Fitting a nanobody to Immunity protein 50

This site on Immunity protein 50, from Eubacteriales, poses a problem of mixed chemistry. Isoleucine, phenylalanine and proline offer greasy surface, but they share the site with glutamine, threonine and charged side chains. A binder has to cover the nonpolar parts while compensating any polar group it takes out of water.

The target sequence is: MEARLEYCGNYIEIADFHHSVDEEKNGNPYNCAFDIKVRSGVFSGIADGCEYDYMELQNFITALEEMISFKRKEVTFIEIGYGNKIVFNCDRAGHIKVSGDIQGDVGSHILKFEFMTDQTVFPKFIKGLKSL

The starting nanobody is: QVQLVESGGGLVQAGGSLRLSCAASGFIFSTSYMYWYRQAPGKEREWVAAIDPDGSDKEYADSVKGRFTISRDNAKNTVYLQMNSLKPEDTAVYYCYVLRDDNYWGQGTQVTVSA

Predicted starting complex, target first:
Amino acid sequence: MEARLEYCGNYIEIADFHHSVDEEKNGNPYNCAFDIKVRSGVFSGIADGCEYDYMELQNFITALEEMISFKRKEVTFIEIGYGNKIVFNCDRAGHIKVSGDIQGDVGSHILKFEFMTDQTVFPKFIKGLKSL
Amino acid sequence: QVQLVESGGGLVQAGGSLRLSCAASGFIFSTSYMYWYRQAPGKEREWVAAIDPDGSDKEYADSVKGRFTISRDNAKNTVYLQMNSLKPEDTAVYYCYVLRDDNYWGQGTQVTVSA
Repeated sequence: MEARLEYCGNYIEIADFHHSVDEEKNGNPYNCAFDIKVRSGVFSGIADGCEYDYMELQNFITALEEMISFKRKEVTFIEIGYGNKIVFNCDRAGHIKVSGDIQGDVGSHILKFEFMTDQTVFPKFIKGLKSL
Repeated sequence: QVQLVESGGGLVQAGGSLRLSCAASGFIFSTSYMYWYRQAPGKEREWVAAIDPDGSDKEYADSVKGRFTISRDNAKNTVYLQMNSLKPEDTAVYYCYVLRDDNYWGQGTQVTVSA
């Protein structure tokens, strides 16, 4: 299962998503596992072994909906396994900068990225996130 | 059901003017940001202008600033794009756009600017 935000050949993707309902019911916040894939210009990378709390995924989705409705200018997604980060910044015209950093092998690889998108690619991304 | 219907496109010589209209229905127009986008052949669709719900805040792409004016009439549920000093580079299909729960696009109106 995946959710991809893509604009002009650049993308971020939440990929290979797995949610353990049993771990969630047991109160374990590490109840989701996935990869983050990024392409930014000529560089691409994968952070595998990312983790998240499924309840916090709903907060992230709500924050993105608020952002594209101009109720919020910035949304930050930080996964709790290794701290891989994606930041969204929206201006008044609906242009949205996507930035952050992801790690490959711990201590060896970092991809720092930044690329522009706009609000038009977010409904599909949000629908993908809701399907996870 | 959201509907956006553009009109006012056509063929015009460089330096000329056109006024585009977009009639909107199926949503609360007076609380929505409204947008114009355009797409030239072989190019990505690009943002042109935006206007806030009451018409007091307007934003423009750098390529059209000073030449294009976005406006709205909330009583008529209509957004306008006044295009002056048109250039061949402005040739495109122009789209009215609103973001609600999803993207909503009009069918577009062709603007062709001849040298």

Residues are numbered sequentially along each chain, with no antibody scheme. Every structure and outcome here is computed, and none has been confirmed by experiment.

In the starting model, the binder's CDR1 loop meets target Phe70 and Gln119, CDR2 faces target Arg92, and CDR3 lies against target Ile68, Gln119, Thr120 and Pro123. Framework residues add further contacts. Each design is made from the best one so far, called the parent, and compared with it.

Is Tyr35→Thr with Asp102→Gln predicted to be an improvement or a regression? A regression. In the parent, Tyr35 of CDR1 rests against target Phe70 and Gln119 and hydrogen bonds to the latter, while Asp102 of CDR3 forms a salt bridge with target Lys127. With the ring and the charge gone, the binder cannot be placed reliably. Either mutation could be responsible, and neither is kept.

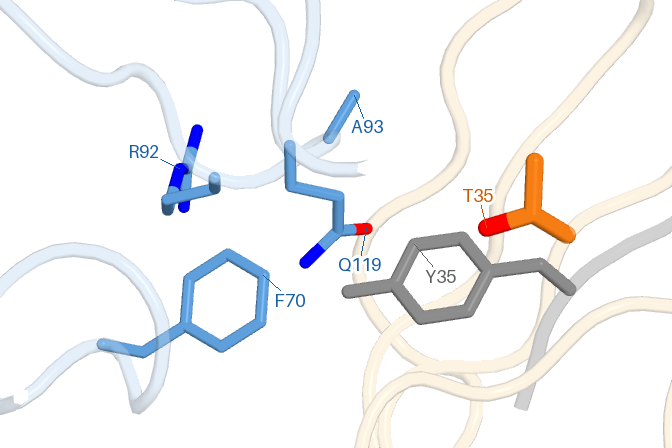
Tyr35→Thr, with the old side chain in gray, the new one in orange, and target Phe70, Arg92, Ala93 and Gln119 in blue. These views use one predicted model apiece and draw its polar contacts as dashes; the text counts only contacts that most of the models share.

How does Leu99→Met alter the way the binder recognises the target? Predicted recognition is essentially unchanged. At this CDR3 position, methionine touches target Ile68, Gln119 and Pro123 just as leucine does, as suits a nonpolar side chain of similar size. Binder Tyr33 also reaches target Arg92, and binder Asp102 reaches target Pro123, without evident benefit. The parent stays.

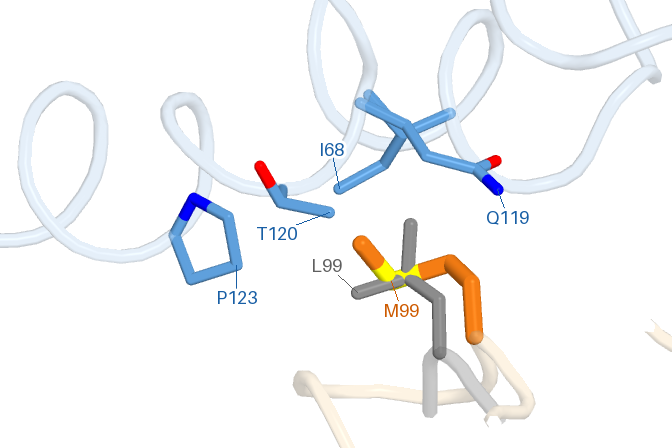
Leu99→Met beside target Ile68, Gln119, Thr120 and Pro123.

Is Asn103→Leu better, worse or a tie? Worse, by prediction. Asn103 in CDR3 sits against target Thr120 and Pro123 and hydrogen bonds to the backbone of Thr120. Leucine has similar bulk, but its side chain cannot make that bond, which may be why no dependable complex emerges.

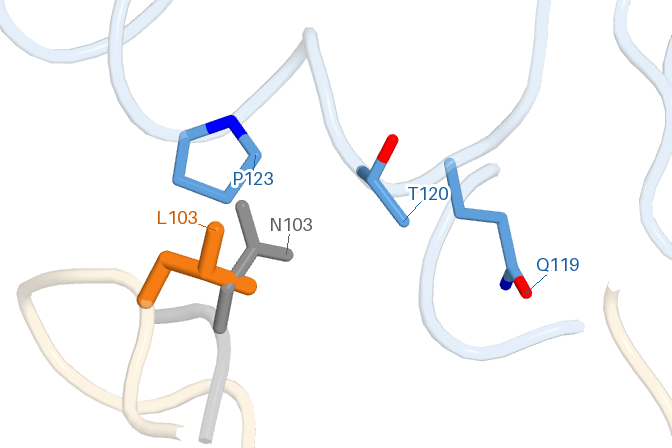
Asn103→Leu beside target Gln119, Thr120 and Pro123.

Should Asn103→His count as a gain in binding? No, it is expected to lose binding. Histidine can form hydrogen bonds, yet the binder's placement is again uncertain. Its ring probably cannot present a polar group to the target's Thr120 backbone as the smaller amide does.

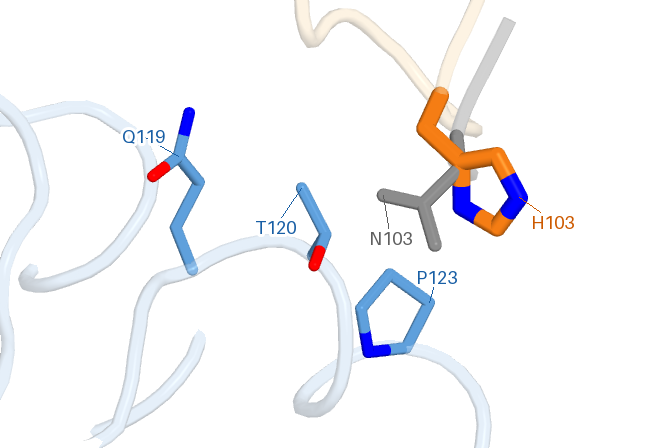
Asn103→His with target Gln119, Thr120 and Pro123.

Does Asp57→Asn with Asp102→Arg improve on the parent or fall behind it? It falls behind in modelled binding. The parent's Asp57, in CDR2, pairs with target Arg92, and its Asp102 with target Lys127. This design neutralises the first acid and makes the second positive, and it finds no convincing fit. Repulsion from the lysine is plausible, but the two effects cannot be separated.

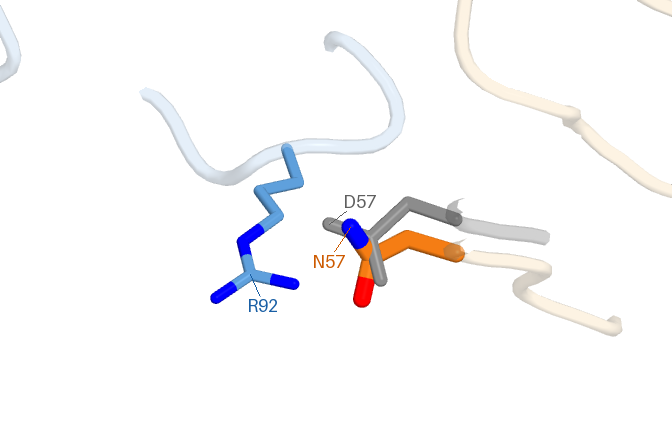
Asp57→Asn next to target Arg92.

What do Tyr97→His and Leu99→His together do to recognition? It worsens in the prediction. Binder Tyr97 lies against target Gln119 and Thr120, near the patch covered by binder Leu99. Histidines make this stretch of CDR3 more polar, and its contacts can no longer be assigned with confidence.

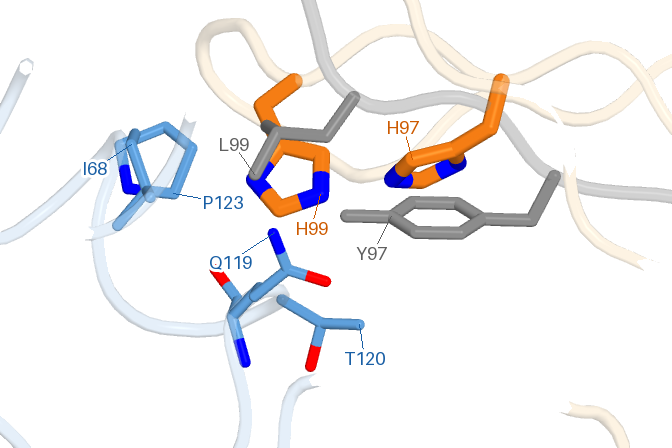
Tyr97→His and Leu99→His among target Ile68, Gln119, Thr120 and Pro123.

Does Leu99→His alone come out ahead, behind or level? Behind, in computed binding. This mutation is enough to leave the complex in doubt. Target Ile68 and Pro123 are nonpolar, and a compact, polar imidazole is probably a poor replacement for leucine against them.

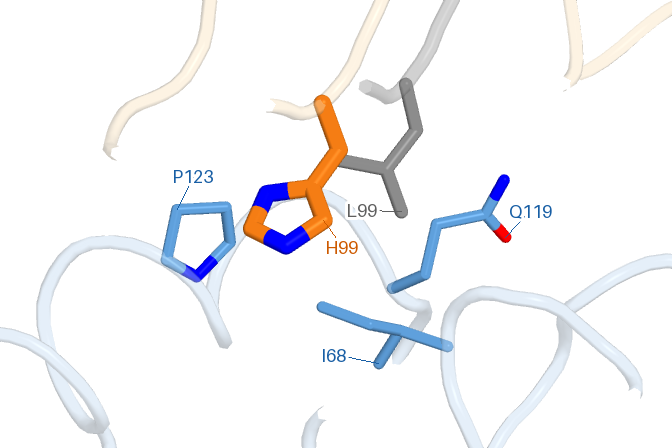
Leu99→His beside target Ile68, Gln119 and Pro123.

Does Tyr97→Lys gain binding? No, it is predicted to lose it. A flexible, charged chain replaces the ring that covers target Gln119 and Thr120, and no trustworthy arrangement results. The loss of that broad face is a likely cause.

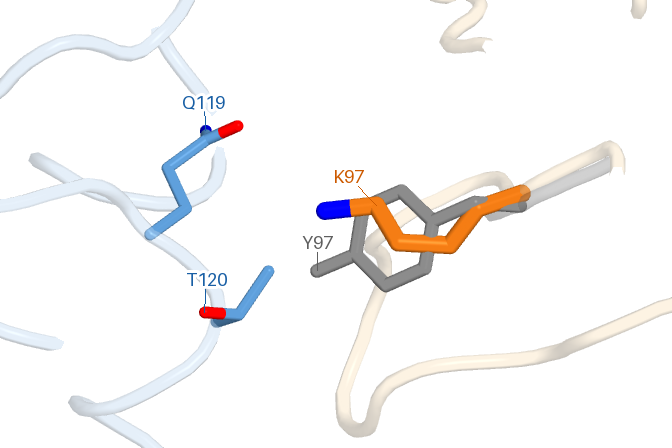
Tyr97→Lys beside target Gln119 and Thr120.

Is Tyr35→Asn a step forward or back? A step back in predicted binding, with the interface unresolved. Asparagine can hydrogen bond, but it is probably too short to reach target Gln119 while also covering target Phe70.

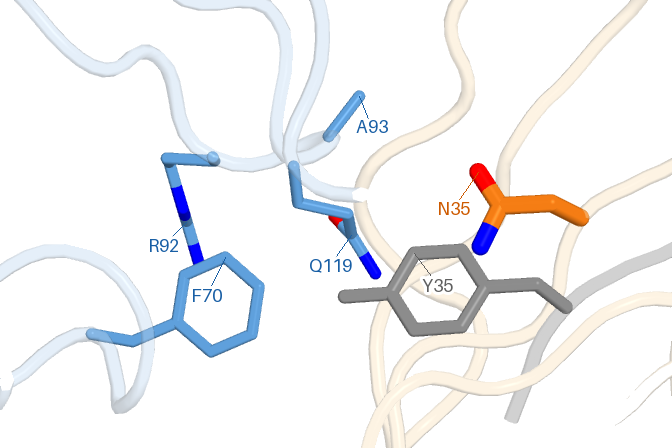
Tyr35→Asn among target Phe70, Arg92, Ala93 and Gln119.

How does Asn103→Asp affect recognition? Modelled recognition worsens, and the binder has no clear position. Aspartate keeps asparagine's shape but trades its hydrogen bond donor for a negative charge. Taken with leucine and histidine, this suggests that the backbone of target Thr120 needs a small, neutral donor.

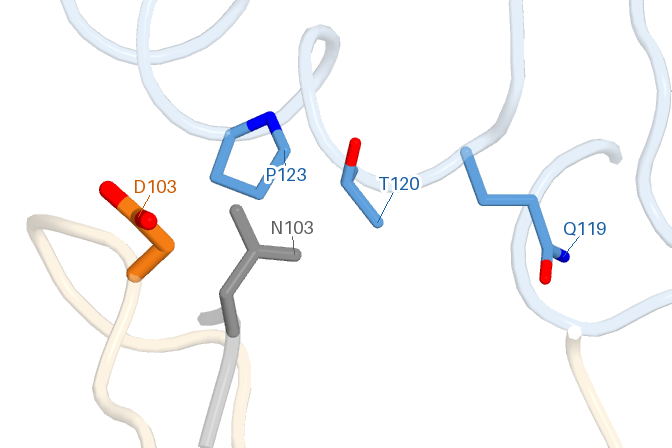
Asn103→Asp near target Gln119, Thr120 and Pro123.

Is Tyr97→Ser a win, a loss or a tie? A predicted loss. Serine keeps a hydroxyl but lacks the ring that meets target Gln119 and Thr120, and the modelled complex is unreliable. As with lysine, the missing aromatic surface seems to matter.

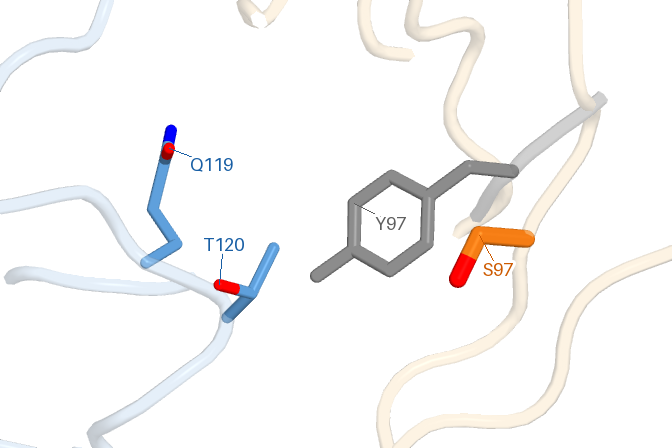
Tyr97→Ser with target Gln119 and Thr120.

Can Tyr35→Val be called a gain in binding? No, computed binding drops, and no firm contacts can be read. Valine is nonpolar, but it has neither tyrosine's reach toward target Phe70 nor a hydroxyl for target Gln119, and this position may need both. The starting nanobody remains the parent.

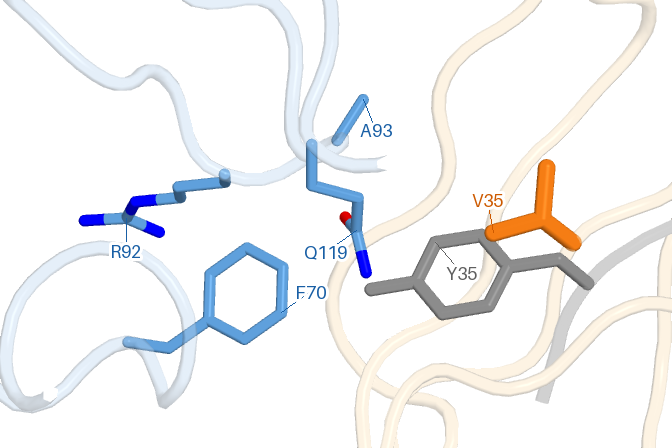
Tyr35→Val among target Phe70, Arg92, Ala93 and Gln119.

Is Asp57→Tyr an improvement or a regression? A predicted improvement, and it becomes the parent. Tyrosine stays in contact with target Arg92, although the salt bridges to that arginine from binder Asp57 and Glu59 both disappear. An aromatic ring can lie along an arginine side chain, and this may be worth more than ion pairs that compete with water.

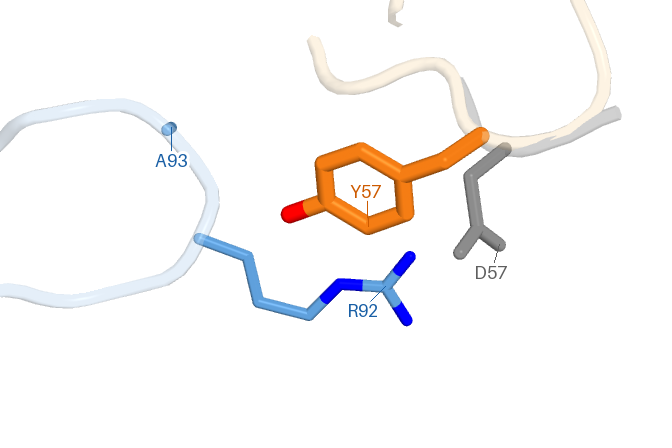
Asp57→Tyr beside target Arg92 and Ala93.

On this new parent, how does Leu99→Met change recognition? It stays about the same in the prediction. Methionine again keeps leucine's contacts with target Ile68, Gln119 and Pro123. Binder Tyr35 picks up target Ala93, while binder Asn103 slips away from target Pro123. Leucine is retained.

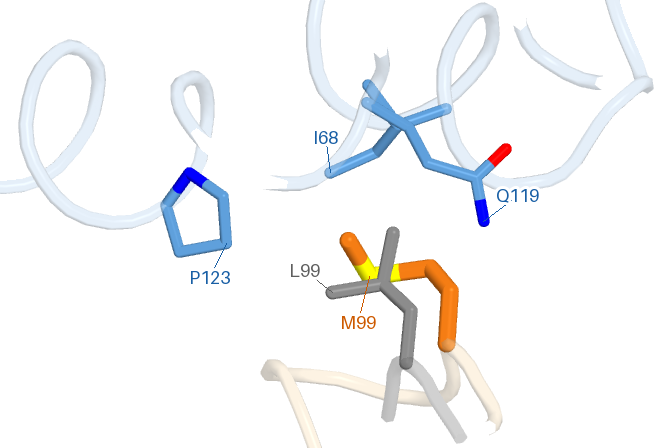
Leu99→Met with target Ile68, Gln119 and Pro123.

Is Tyr33→Trp with Arg100→Leu better, worse or even? Better, by prediction, and both mutations carry forward. In CDR1, Tyr33 touches target Phe70, whereas the larger tryptophan also spans target Arg92 and Ala93. Binder Tyr35 gains a hydrogen bond to the backbone of Ala93. On the other hand, binder Glu59 comes near the like-charged target Asp91, and binder Leu99 loses target Pro123. Position 100 in CDR3 makes no lasting contact as either residue, so tryptophan offers the more visible explanation, but no design isolates it.

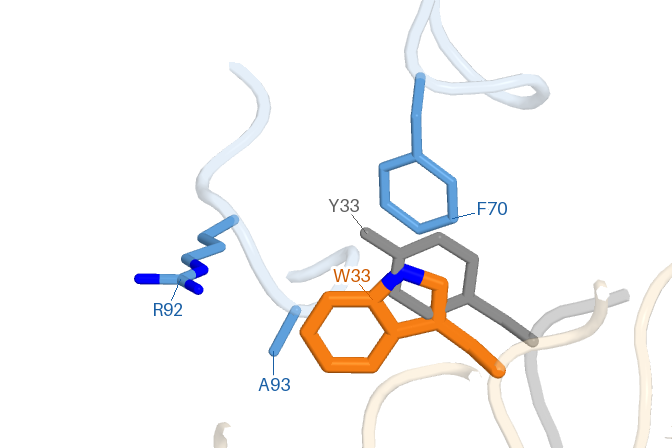
Tyr33→Trp beside target Phe70, Arg92 and Ala93.

Should Leu99→Tyr be considered a gain in binding? Yes, it is predicted to gain binding, and it is kept. Tyrosine holds on to target Ile68 and Gln119 and restores the contact with target Pro123. Its ring probably offers more reach than leucine and more nonpolar surface than histidine. Meanwhile, binder Tyr35 shifts its packing from target Gln119 to Ala93, and binder Asp102 loses its salt bridge with target Lys127.

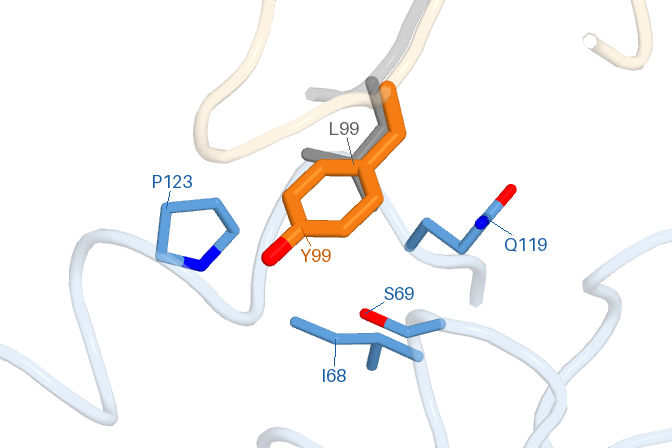
Leu99→Tyr among target Ile68, Ser69, Gln119 and Pro123.

The best design overall combines Tyr33→Trp, Asp57→Tyr, Leu99→Tyr and Arg100→Leu. Its predicted binding is far better than the starting nanobody's, and its interface is modelled with confidence.

Its sequence is: QVQLVESGGGLVQAGGSLRLSCAASGFIFSTSWMYWYRQAPGKEREWVAAIDPDGSYKEYADSVKGRFTISRDNAKNTVYLQMNSLKPEDTAVYYCYVYLDDNYWGQGTQVTVSA

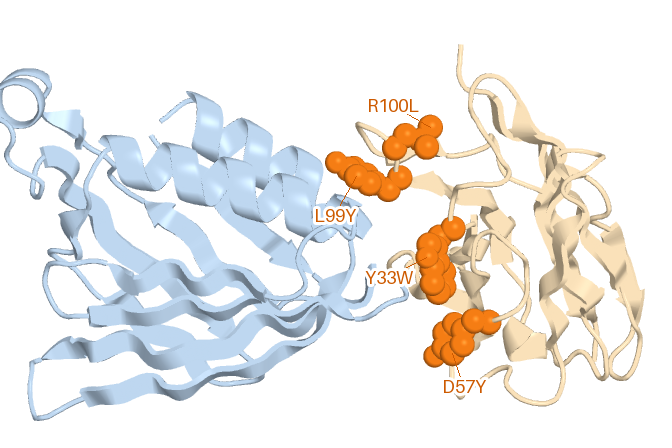
The whole final complex, with the target in pale blue, the binder in pale orange and the mutated side chains as orange spheres.

For this target, the predictions favor broad aromatic contact around well-placed hydrogen bonds. On the binder, that means tyrosine at 57 against target Arg92, and tyrosine at 99 across target Ile68, Gln119 and Pro123, where leucine and methionine also serve. Tryptophan at 33 covers target Phe70, Arg92 and Ala93, though its benefit is seen only alongside binder Leu100.

They also favor keeping binder Tyr35, which hydrogen bonds to target Gln119 and the Ala93 backbone, binder Tyr97 against target Thr120, and binder Asn103 bonded to that threonine's backbone. In the final model, framework Tyr37, Trp47 and Trp105 between them cover target His95, Asp118 and Thr120, and binder Asp52 pairs with target Arg92, but no mutation tests these positions.

The changes to avoid, by prediction, are short side chains at binder position 35, lysine or serine at 97, histidine at 99, and even close substitutes for asparagine at 103. The starting salt bridges appear more negotiable, since predicted binding can improve as they give way and aromatic contact grows.